# Editing a minibinder against Cyclase

The target is Cyclase: MTNPLTADDATLIDLSIGLEDGPPSEPTPPSIDAFDHAAGAERLAANLRELGHDIEASDFPEGMGLAWEDVEAIPHAGTHMDAPWHYGPEVDGEPAKTIDEVPLEWCRGNAVVLDFRSKSPGEEISVPDLEDALTDLNHDLSPGEIVLIQTGADELWGSPEYLTRFPGMSGEGTKFLVEQGVKVIGTDAYGFDKPFTSMGERYAESGDESELWPAHFAGRDVEYCQIEKMANLDRLPRKTDIPLVAFPISIEDGSGGWVRPVALLEAEADDTIHADAGEDDSCADTSADETTADARGEQP

The starting binder is: GKLTSDELYLIQVALMREVQRRWREARAAGASGPSAEQIERDKAAVKRIIEALIPEVNPAGSPAQERFLAFLKSHVDFYLS

Structure prediction before any mutation:
């Protein structure tokens, strides 16, 4: 079995949106001020002149210095992981983990994609819905698996409609998954719970505060992390047995952190088109001849 | 009414984004940013605009609509700080 971390021909699928400057899809948008290489030469020269050096921006090769950016963003902008601390100060009476305390072992594993693209905006994903999706995949969850909720809402990224047009997890559905040993649950939607307006309408009609963020607040009873604002789940070649890494940045005592979730897929064997390149490392169990596979068992 | 709940919420989001943009400019220009009083005035202005628009959301004048209004106002407080 080829190691997808080291194989030259392994396929990596980026499941993130990332941070953008001022996107309409963020109520609290990031600000990114970029400074190009010319600006960099000016800044470096100015800094050196303050230290007593006789230098101008033109003294740098080609008049170019270092590019940089000033970034102002909340940890819950773009694709990010929410720590238990985000949901409350405690989980079942124990202190909630901050993002820098989340075990790294939770942040990688085999992923399972549960497809809810047929749900209408504002609907909830119930326990029966989750059970039906798992039955349709003929899949039993194992402890440590990462569940990815596919809504298709990432197709709306770049517009304000991203904020209102997706289904959300129920509190009971969230507890159901975590009770199977799942610690990380992702979504390609703006939020893990149903849209703010749908939640508000149900609360307004019922007067029942249990309508407010039931999936987030389930995190006060069961310990789990969300990944929100994922993308590209439709690019995955299958719904189960998807190796995934999703390590958040470590923010001291933080409620969340930016993350770039990546699916690490073993490349398909391809023993025809890339023969001239000479470095095509295909999987050992392909229908390609075993002599070729043996000769290519050495990785670069 | 003339507005859906989604449309009213997206109007609120647009207003909150504009307030945040002005606060960012104030921090850059003065290094001190907006005063606590300016922050409260801007939050109150967003809330007043939403309150003026809530009757355009169907149905008007019900206990449910009053709860929805309170919910929207709390959202302003939560995100504008």
């Amino acid at each position: 079995m080829t190691n997808p971390l080291t194989a030259d021909d392994a396929t990596l699928i980026d499941l993130s949106i990332g941070l953008e400057d001022g996107p309409p899809s963020e109520p609290t948008p990031p600000s990114i001020d970029a400074f190009d290489h010319a600006a960099g030469a000016e800044r470096l020269a100015a800094n050196l002149r303050e230290l007593g050096h006789d230098i101008e921006a033109s003294d740098f090769p080609e008049g170019m210095g270092l590019a940089w950016e000033d970034v102002e963003a909340i940890p819950h902008a773009g694709t990010h992981m929410d720590a238990p601390w985000h949901y409350g100060p405690e989980v079942d009476g124990e202190p909630a983990k901050t993002i820098d305390e989340v075990p790294l072992e939770w942040c990688r594993g085999n992923a399972v994609v549960l497809d809810f693209r047929s749900k209408s905006p504002g609907e909830e994903i119930s326990v029966p819905d989750l059970e039906d999706a798992l039955t349709d995949l003929n899949h039993d969850l194992s402890p440590g698996e990462i569940v990815l909720i596919q809504t298709g809402a990432d197709e709306l990224w770049g517009s304000p409609e991203y904020l209102t047009r997706f289904p959300g997890m129920s509190g009971e559905g969230t507890k159901f998954l975590v009770e199977q040993g799942v610690k990380v649950i992702g979504t390609d939607a703006y939020g893990f719970d149903k849209p703010f307006t749908s939640m508000g309408e149900r609360y307004a009609e019922s007067g029942d505060e249990s309508e407010l963020w039931p999936a987030h607040f389930a995190g006060r009873d069961v310990e789990y992390c969300q990944i929100e604002k994922m993308a590209n789940l439709d690019r995955l070649p299958r719904k189960t047995d998807i190796p995934l890494v999703a390590f958040p940045i470590s923010i001291e005592d933080g409620s969340g952190g930016w993350v770039r979730p990546v699916a690490l897929l073993e490349a398909e064997a391809d023993d025809t088109i890339h023969a001239d390149a000479g470095e095509d490392d295909s999987c050992a169990d392909t229908s390609a001849d075993e002599t070729t596979a043996d000769a290519r068992g050495e990785q670069p | 009414g003339k507005l859906t709940s989604d449309e009213l919420y997206l109007i609120q989001v647009a207003l909150m984004r504009e307030v945040q943009r002005r606060w960012r400019e104030a921090r850059a220009a003065g290094a001190s940013g907006p005063s606590a009083e300016q922050i409260e005035r801007d939050k109150a202005a967003v809330k007043r605009i939403i309150e003026a628009l809530i009757p355009e959301v169907n149905p008007a004048g019900s206990p449910a609509q009053e709860r929805f209004l309170a919910f929207l106002k709390s959202h302003v407080d939560f995100y504008l700080s």

All structures and binding changes here are computed predictions, not laboratory measurements.

## S5V + Y9R

Q: Should the S5V + Y9R mutant bind worse than its parent sequence, the starting binder?

A: Yes, it is predicted to bind far worse. In the parent sequence, Ser5 on helix 1 hydrogen-bonds to target Glu201, while Tyr9 rests against target Phe196 and Thr197. The mutant cannot be placed reliably on the target. Losing the serine hydroxyl or trading an aromatic ring for a charge could each be responsible. Both edits are dropped.

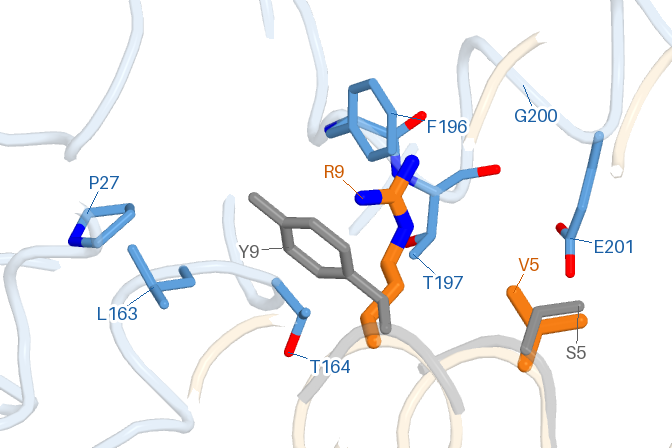
S5V + Y9R laid onto the parent's pose near target Phe196, Thr197 and Glu201, with old side chains gray, new ones orange and target residues blue. These views use one predicted model apiece and draw its polar contacts as dashes; a bond that most other predictions lack is treated as absent in the text.

## F71Y

Q: Does binding get worse or better with F71Y?

A: Better, the prediction says. The binder's Phe71, on helix 3, nestles against target Phe196, Gly200, Leu212 and Trp213. Tyrosine keeps those contacts and adds hydrogen bonds to the backbone of Phe196 and Gly200, which may help seat the ring, though that does not make them essential. F71Y joins the parent sequence.

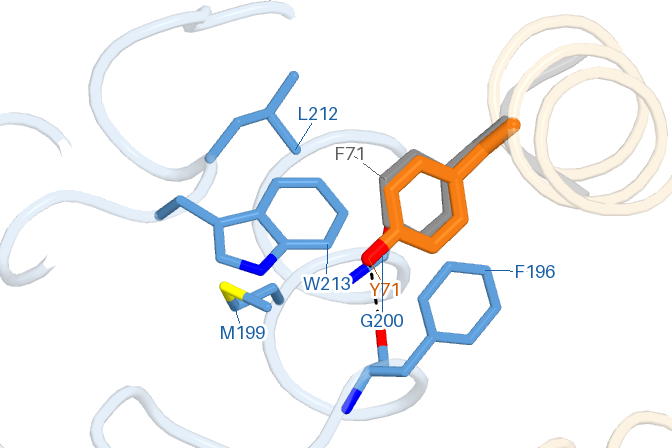
F71Y beside target Phe196, Gly200, Leu212 and Trp213.

## R17Y + F68V

Q: Does R17Y + F68V make this a weaker binder?

A: Yes, a far weaker one is predicted. The binder's Arg17, on helix 1, hydrogen-bonds to the target's loop backbone at Gly22, Pro23 and Glu26, and its Phe68, on helix 3, covers target Gly200 and Ala204. No dependable complex emerges for the mutant. Tyrosine probably cannot reproduce arginine's bonding, and valine has less reach than phenylalanine, but their effects cannot be separated. Neither is kept.

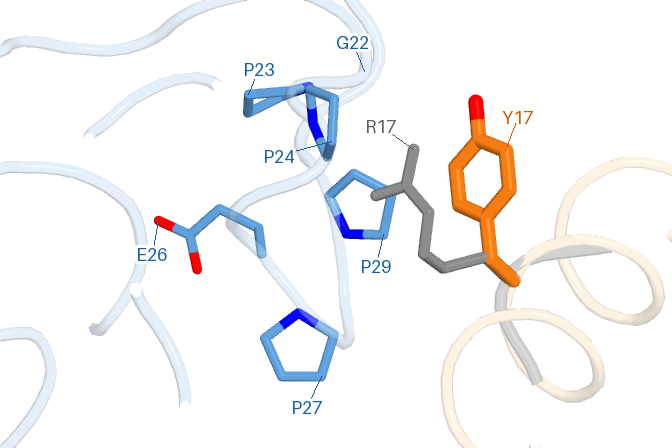
R17Y laid onto the parent's pose near target Gly22, Pro23, Pro24, Glu26 and Pro29.

## Y71W

Q: Does Y71W leave binding better or worse than in the parent sequence?

A: Worse, as modelled. The binder's Trp71 reaches target Met199 and Tyr203 but gives up the hydrogen bond to Gly200. Among other shifts, binder Arg67, Phe68 and Leu72 lose their packing against target Tyr203, Ala204 and Phe196, respectively. The larger ring may be nudging helix 3 out of place. Tyr71 stays.

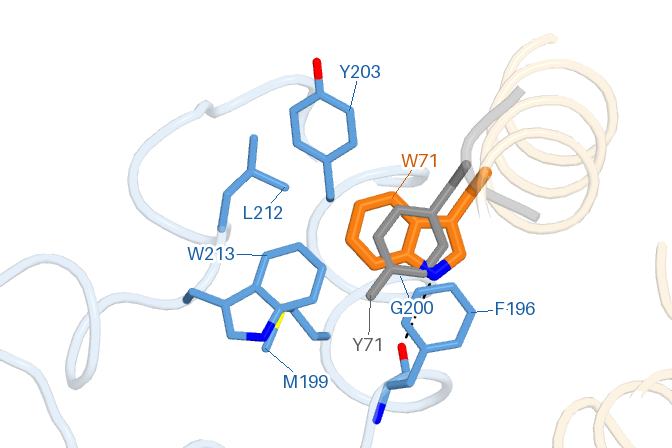
Y71W among target Phe196, Met199, Gly200, Tyr203 and Trp213.

## Q12M + Y79V

Q: How would you describe the impact of Q12M + Y79V on binding?

A: Positive, by prediction. On binder helix 1, Gln12 has no lasting target contact, whereas Met12 grazes target Phe196. On helix 3, Tyr79 lies against target Pro27 and hydrogen-bonds to Tyr190, whereas Val79 only brushes target Thr28. Elsewhere, binder Tyr9 now meets target Thr164, and binder Gln20 hydrogen-bonds to the backbone of target Pro27. Helix 1 may be settling more snugly, but neither edit can take the credit alone. Both are carried forward.

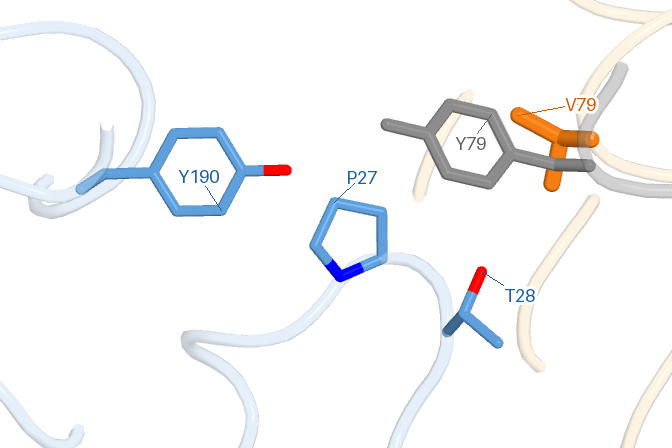
Y79V near target Pro27, Thr28 and Tyr190.

## H75N

Q: Would you expect the H75N mutant to bind worse than the parent sequence?

A: No, predicted binding is about the same. Histidine and asparagine at this helix 3 position both lean on target Phe196, so the ring seems dispensable. With nothing gained, His75 remains.

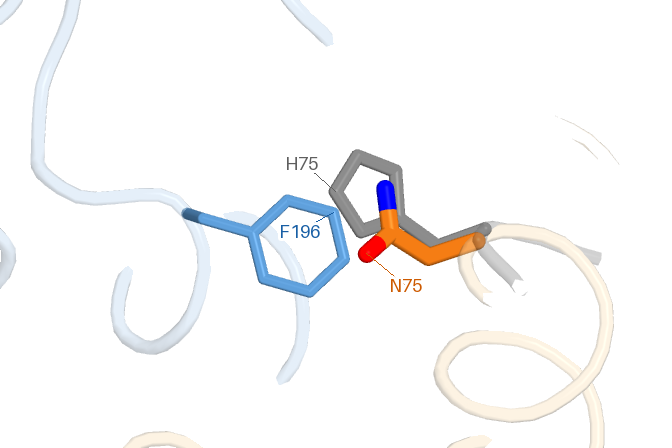
H75N next to target Phe196.

## N58M

Q: Can you tell whether binding gets worse or better with N58M?

A: It is expected to get better. Asn58, in a binder loop, makes no consistent contact with the target, and Met58 only skims target Ala204. Binder Arg67 also gains a hydrogen bond to the backbone of target Tyr203. These small changes do not fully explain the result. N58M enters the parent sequence.

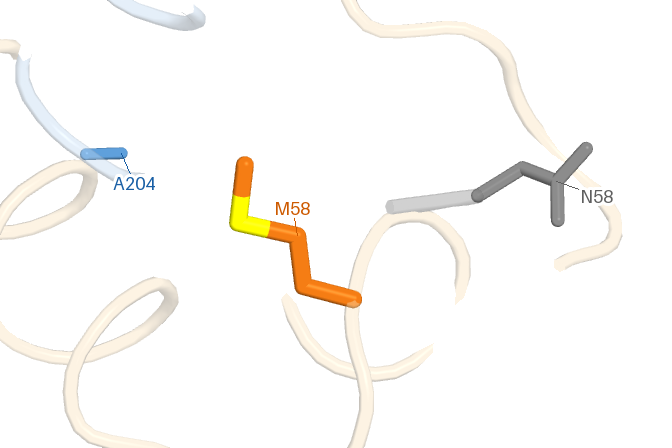
N58M near target Ala204, with the previous binder laid onto the new pose.

## A64M

Q: Does A64M weaken the binder's hold on the target?

A: No, computed binding is essentially unchanged. The binder's Ala64, on helix 3, sits against target Ala204, and methionine extends the contact to Glu205. Meanwhile, binder Arg67 trades a backbone hydrogen bond with target Tyr203 for one with Glu205. Gains and losses may cancel, and Ala64 stays.

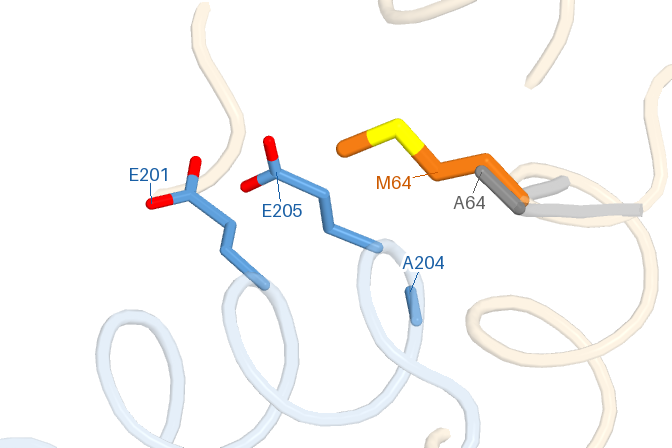
A64M beside target Glu201, Ala204 and Glu205.

## F68K

Q: Tell me, does the F68K mutant bind better or worse than the parent sequence?

A: Far worse, according to the prediction. The binder's Phe68 lies over target Gly200 and Ala204, small residues that leave a flat patch on their helix. A flexible, charged lysine is probably a poor cover for that patch, although the mutant's placement is too uncertain to show its contacts. Phe68 is retained.

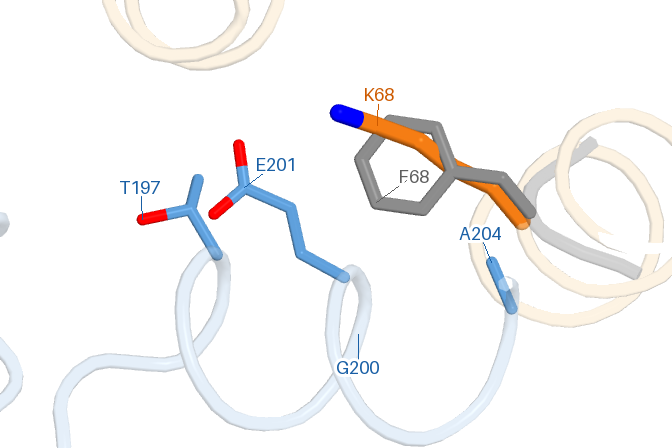
F68K laid onto the parent's pose near target Thr197, Gly200, Glu201 and Ala204.

## Y71L

Q: What impact does Y71L have on binding?

A: A negligible one, as computed. The binder's Leu71 still touches target Phe196, Gly200 and Leu212, but lacks tyrosine's hydrogen bonds and its contact with Trp213. Those interactions therefore look optional, perhaps because a compact hydrophobic side chain fits well enough to compensate. The parent sequence keeps Tyr71.

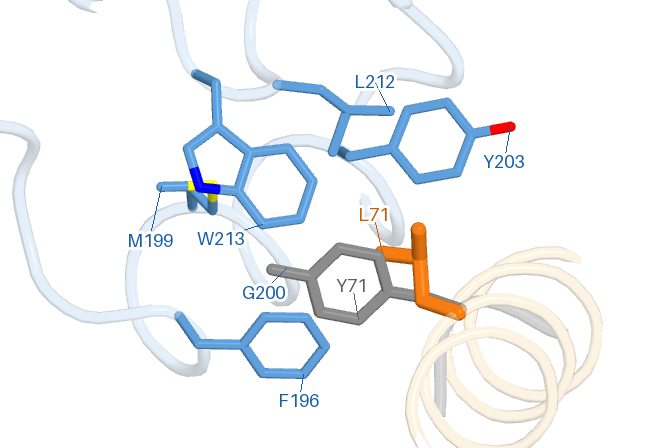
Y71L among target Phe196, Gly200, Leu212 and Trp213.

## R24M + F68H

Q: Should the R24M + F68H mutant bind worse than the parent sequence?

A: Yes, far worse in the prediction. On binder helix 1, Arg24 forms a salt bridge with target Glu72 and hydrogen-bonds to the backbone of Pro29; Met24 keeps only the contact with target Ser31. Binder His68 still covers target Gly200 and Ala204, even adding a hydrogen bond to the Gly200 backbone. Elsewhere, binder Arg17 slips off target Pro24, and binder Gln20 loses its bond to target Pro27. The lost charge, the more polar ring or both could be the cause. Neither edit is adopted.

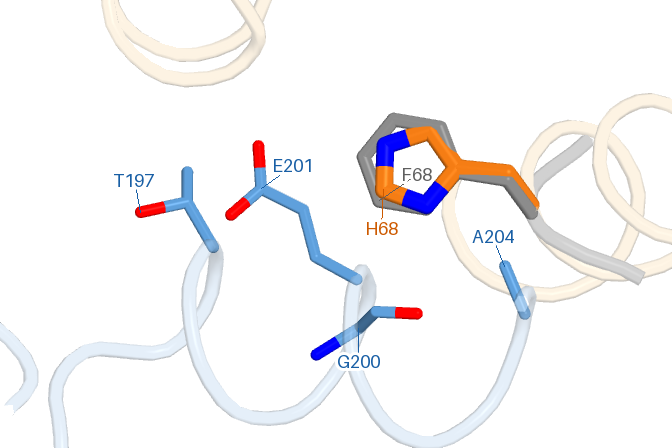
F68H beside target Thr197, Gly200, Glu201 and Ala204.

## S5A

Q: Does binding get worse or better with S5A?

A: Neither, the prediction suggests. The binder's Ala5 stays against target Glu201 without serine's hydrogen bond, so that bond appears to contribute little. This casts suspicion on Y9R in the earlier pair, though valine's branched shape might also have mattered. Ser5 remains.

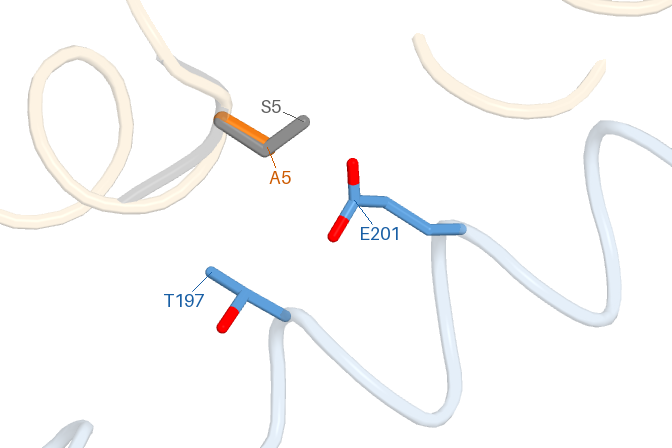
S5A near target Thr197 and Glu201.

## S5R + A64S

Q: Does S5R + A64S make a weaker binder?

A: Yes, weaker as modelled. Binder Arg5 replaces serine's hydrogen bond to target Glu201 with a salt bridge, and binder Ser64 adds a hydrogen bond to the backbone of target Ala204, which alanine merely touches. However, binder Arg67 loses its bond to target Tyr203. The new polar contacts may not repay the cost of shedding water, but neither edit is tested alone. Both are set aside.

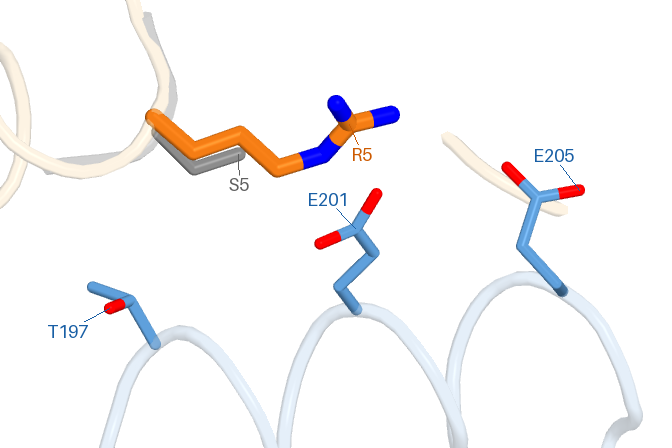
S5R near target Thr197, Glu201 and Glu205.

## A64V

Q: Does A64V leave binding better or worse than in the parent sequence?

A: Neither; predicted binding looks about equal. Like methionine, the binder's Val64 reaches beyond target Ala204 to Glu205, while binder Arg67 loses its hydrogen bond to target Tyr203. Extra bulk here seems to bring no net benefit, so Ala64 is kept.

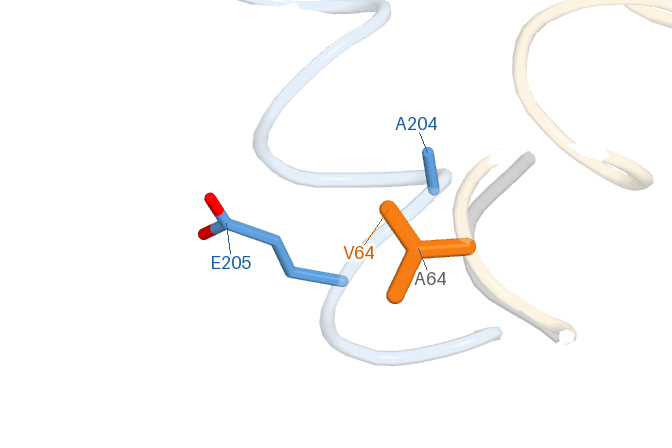
A64V beside target Ala204 and Glu205.

## Q12M + N58M + F71Y + Y79V

The best design of the series carries these edits and is predicted to bind far better than the starting binder, with a confidently modelled interface.

Its sequence is: GKLTSDELYLIMVALMREVQRRWREARAAGASGPSAEQIERDKAAVKRIIEALIPEVMPAGSPAQERFLAYLKSHVDFVLS

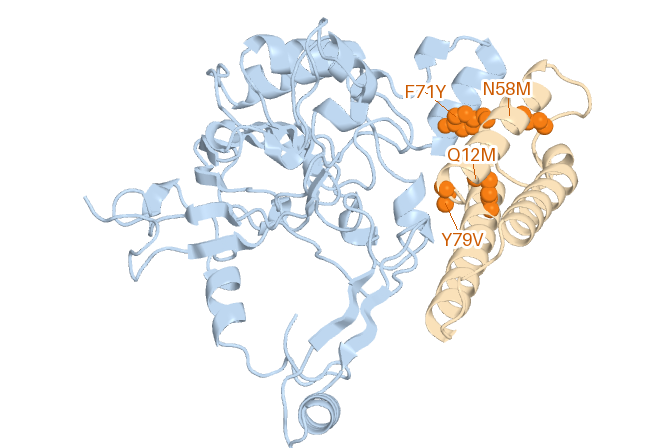
The whole final complex, with the target pale blue, the binder pale orange and side chains that differ from the start as orange spheres.

## What this target wants from a binder

On binder helix 3, the predictions favor hydrophobic side chains that match the target's shape: phenylalanine at 68 over target Gly200 and Ala204, and tyrosine or leucine at 71 against target Phe196 and Leu212. On helix 1, they favor keeping aromatic Tyr9 against target Phe196, Arg17 bonded to the target's proline-rich loop, and Arg24 paired with target Glu72, although these positions are changed only in paired edits.

At the binder's margins, they favor Met58, and Met12 together with Val79. Binder position 5 tolerates alanine, 64 methionine or valine, and 75 asparagine.

They argue against lysine at 68, tryptophan at 71, and the pairs S5V + Y9R, R17Y + F68V, R24M + F68H and S5R + A64S. An added hydrogen bond or salt bridge does not by itself ensure stronger predicted binding.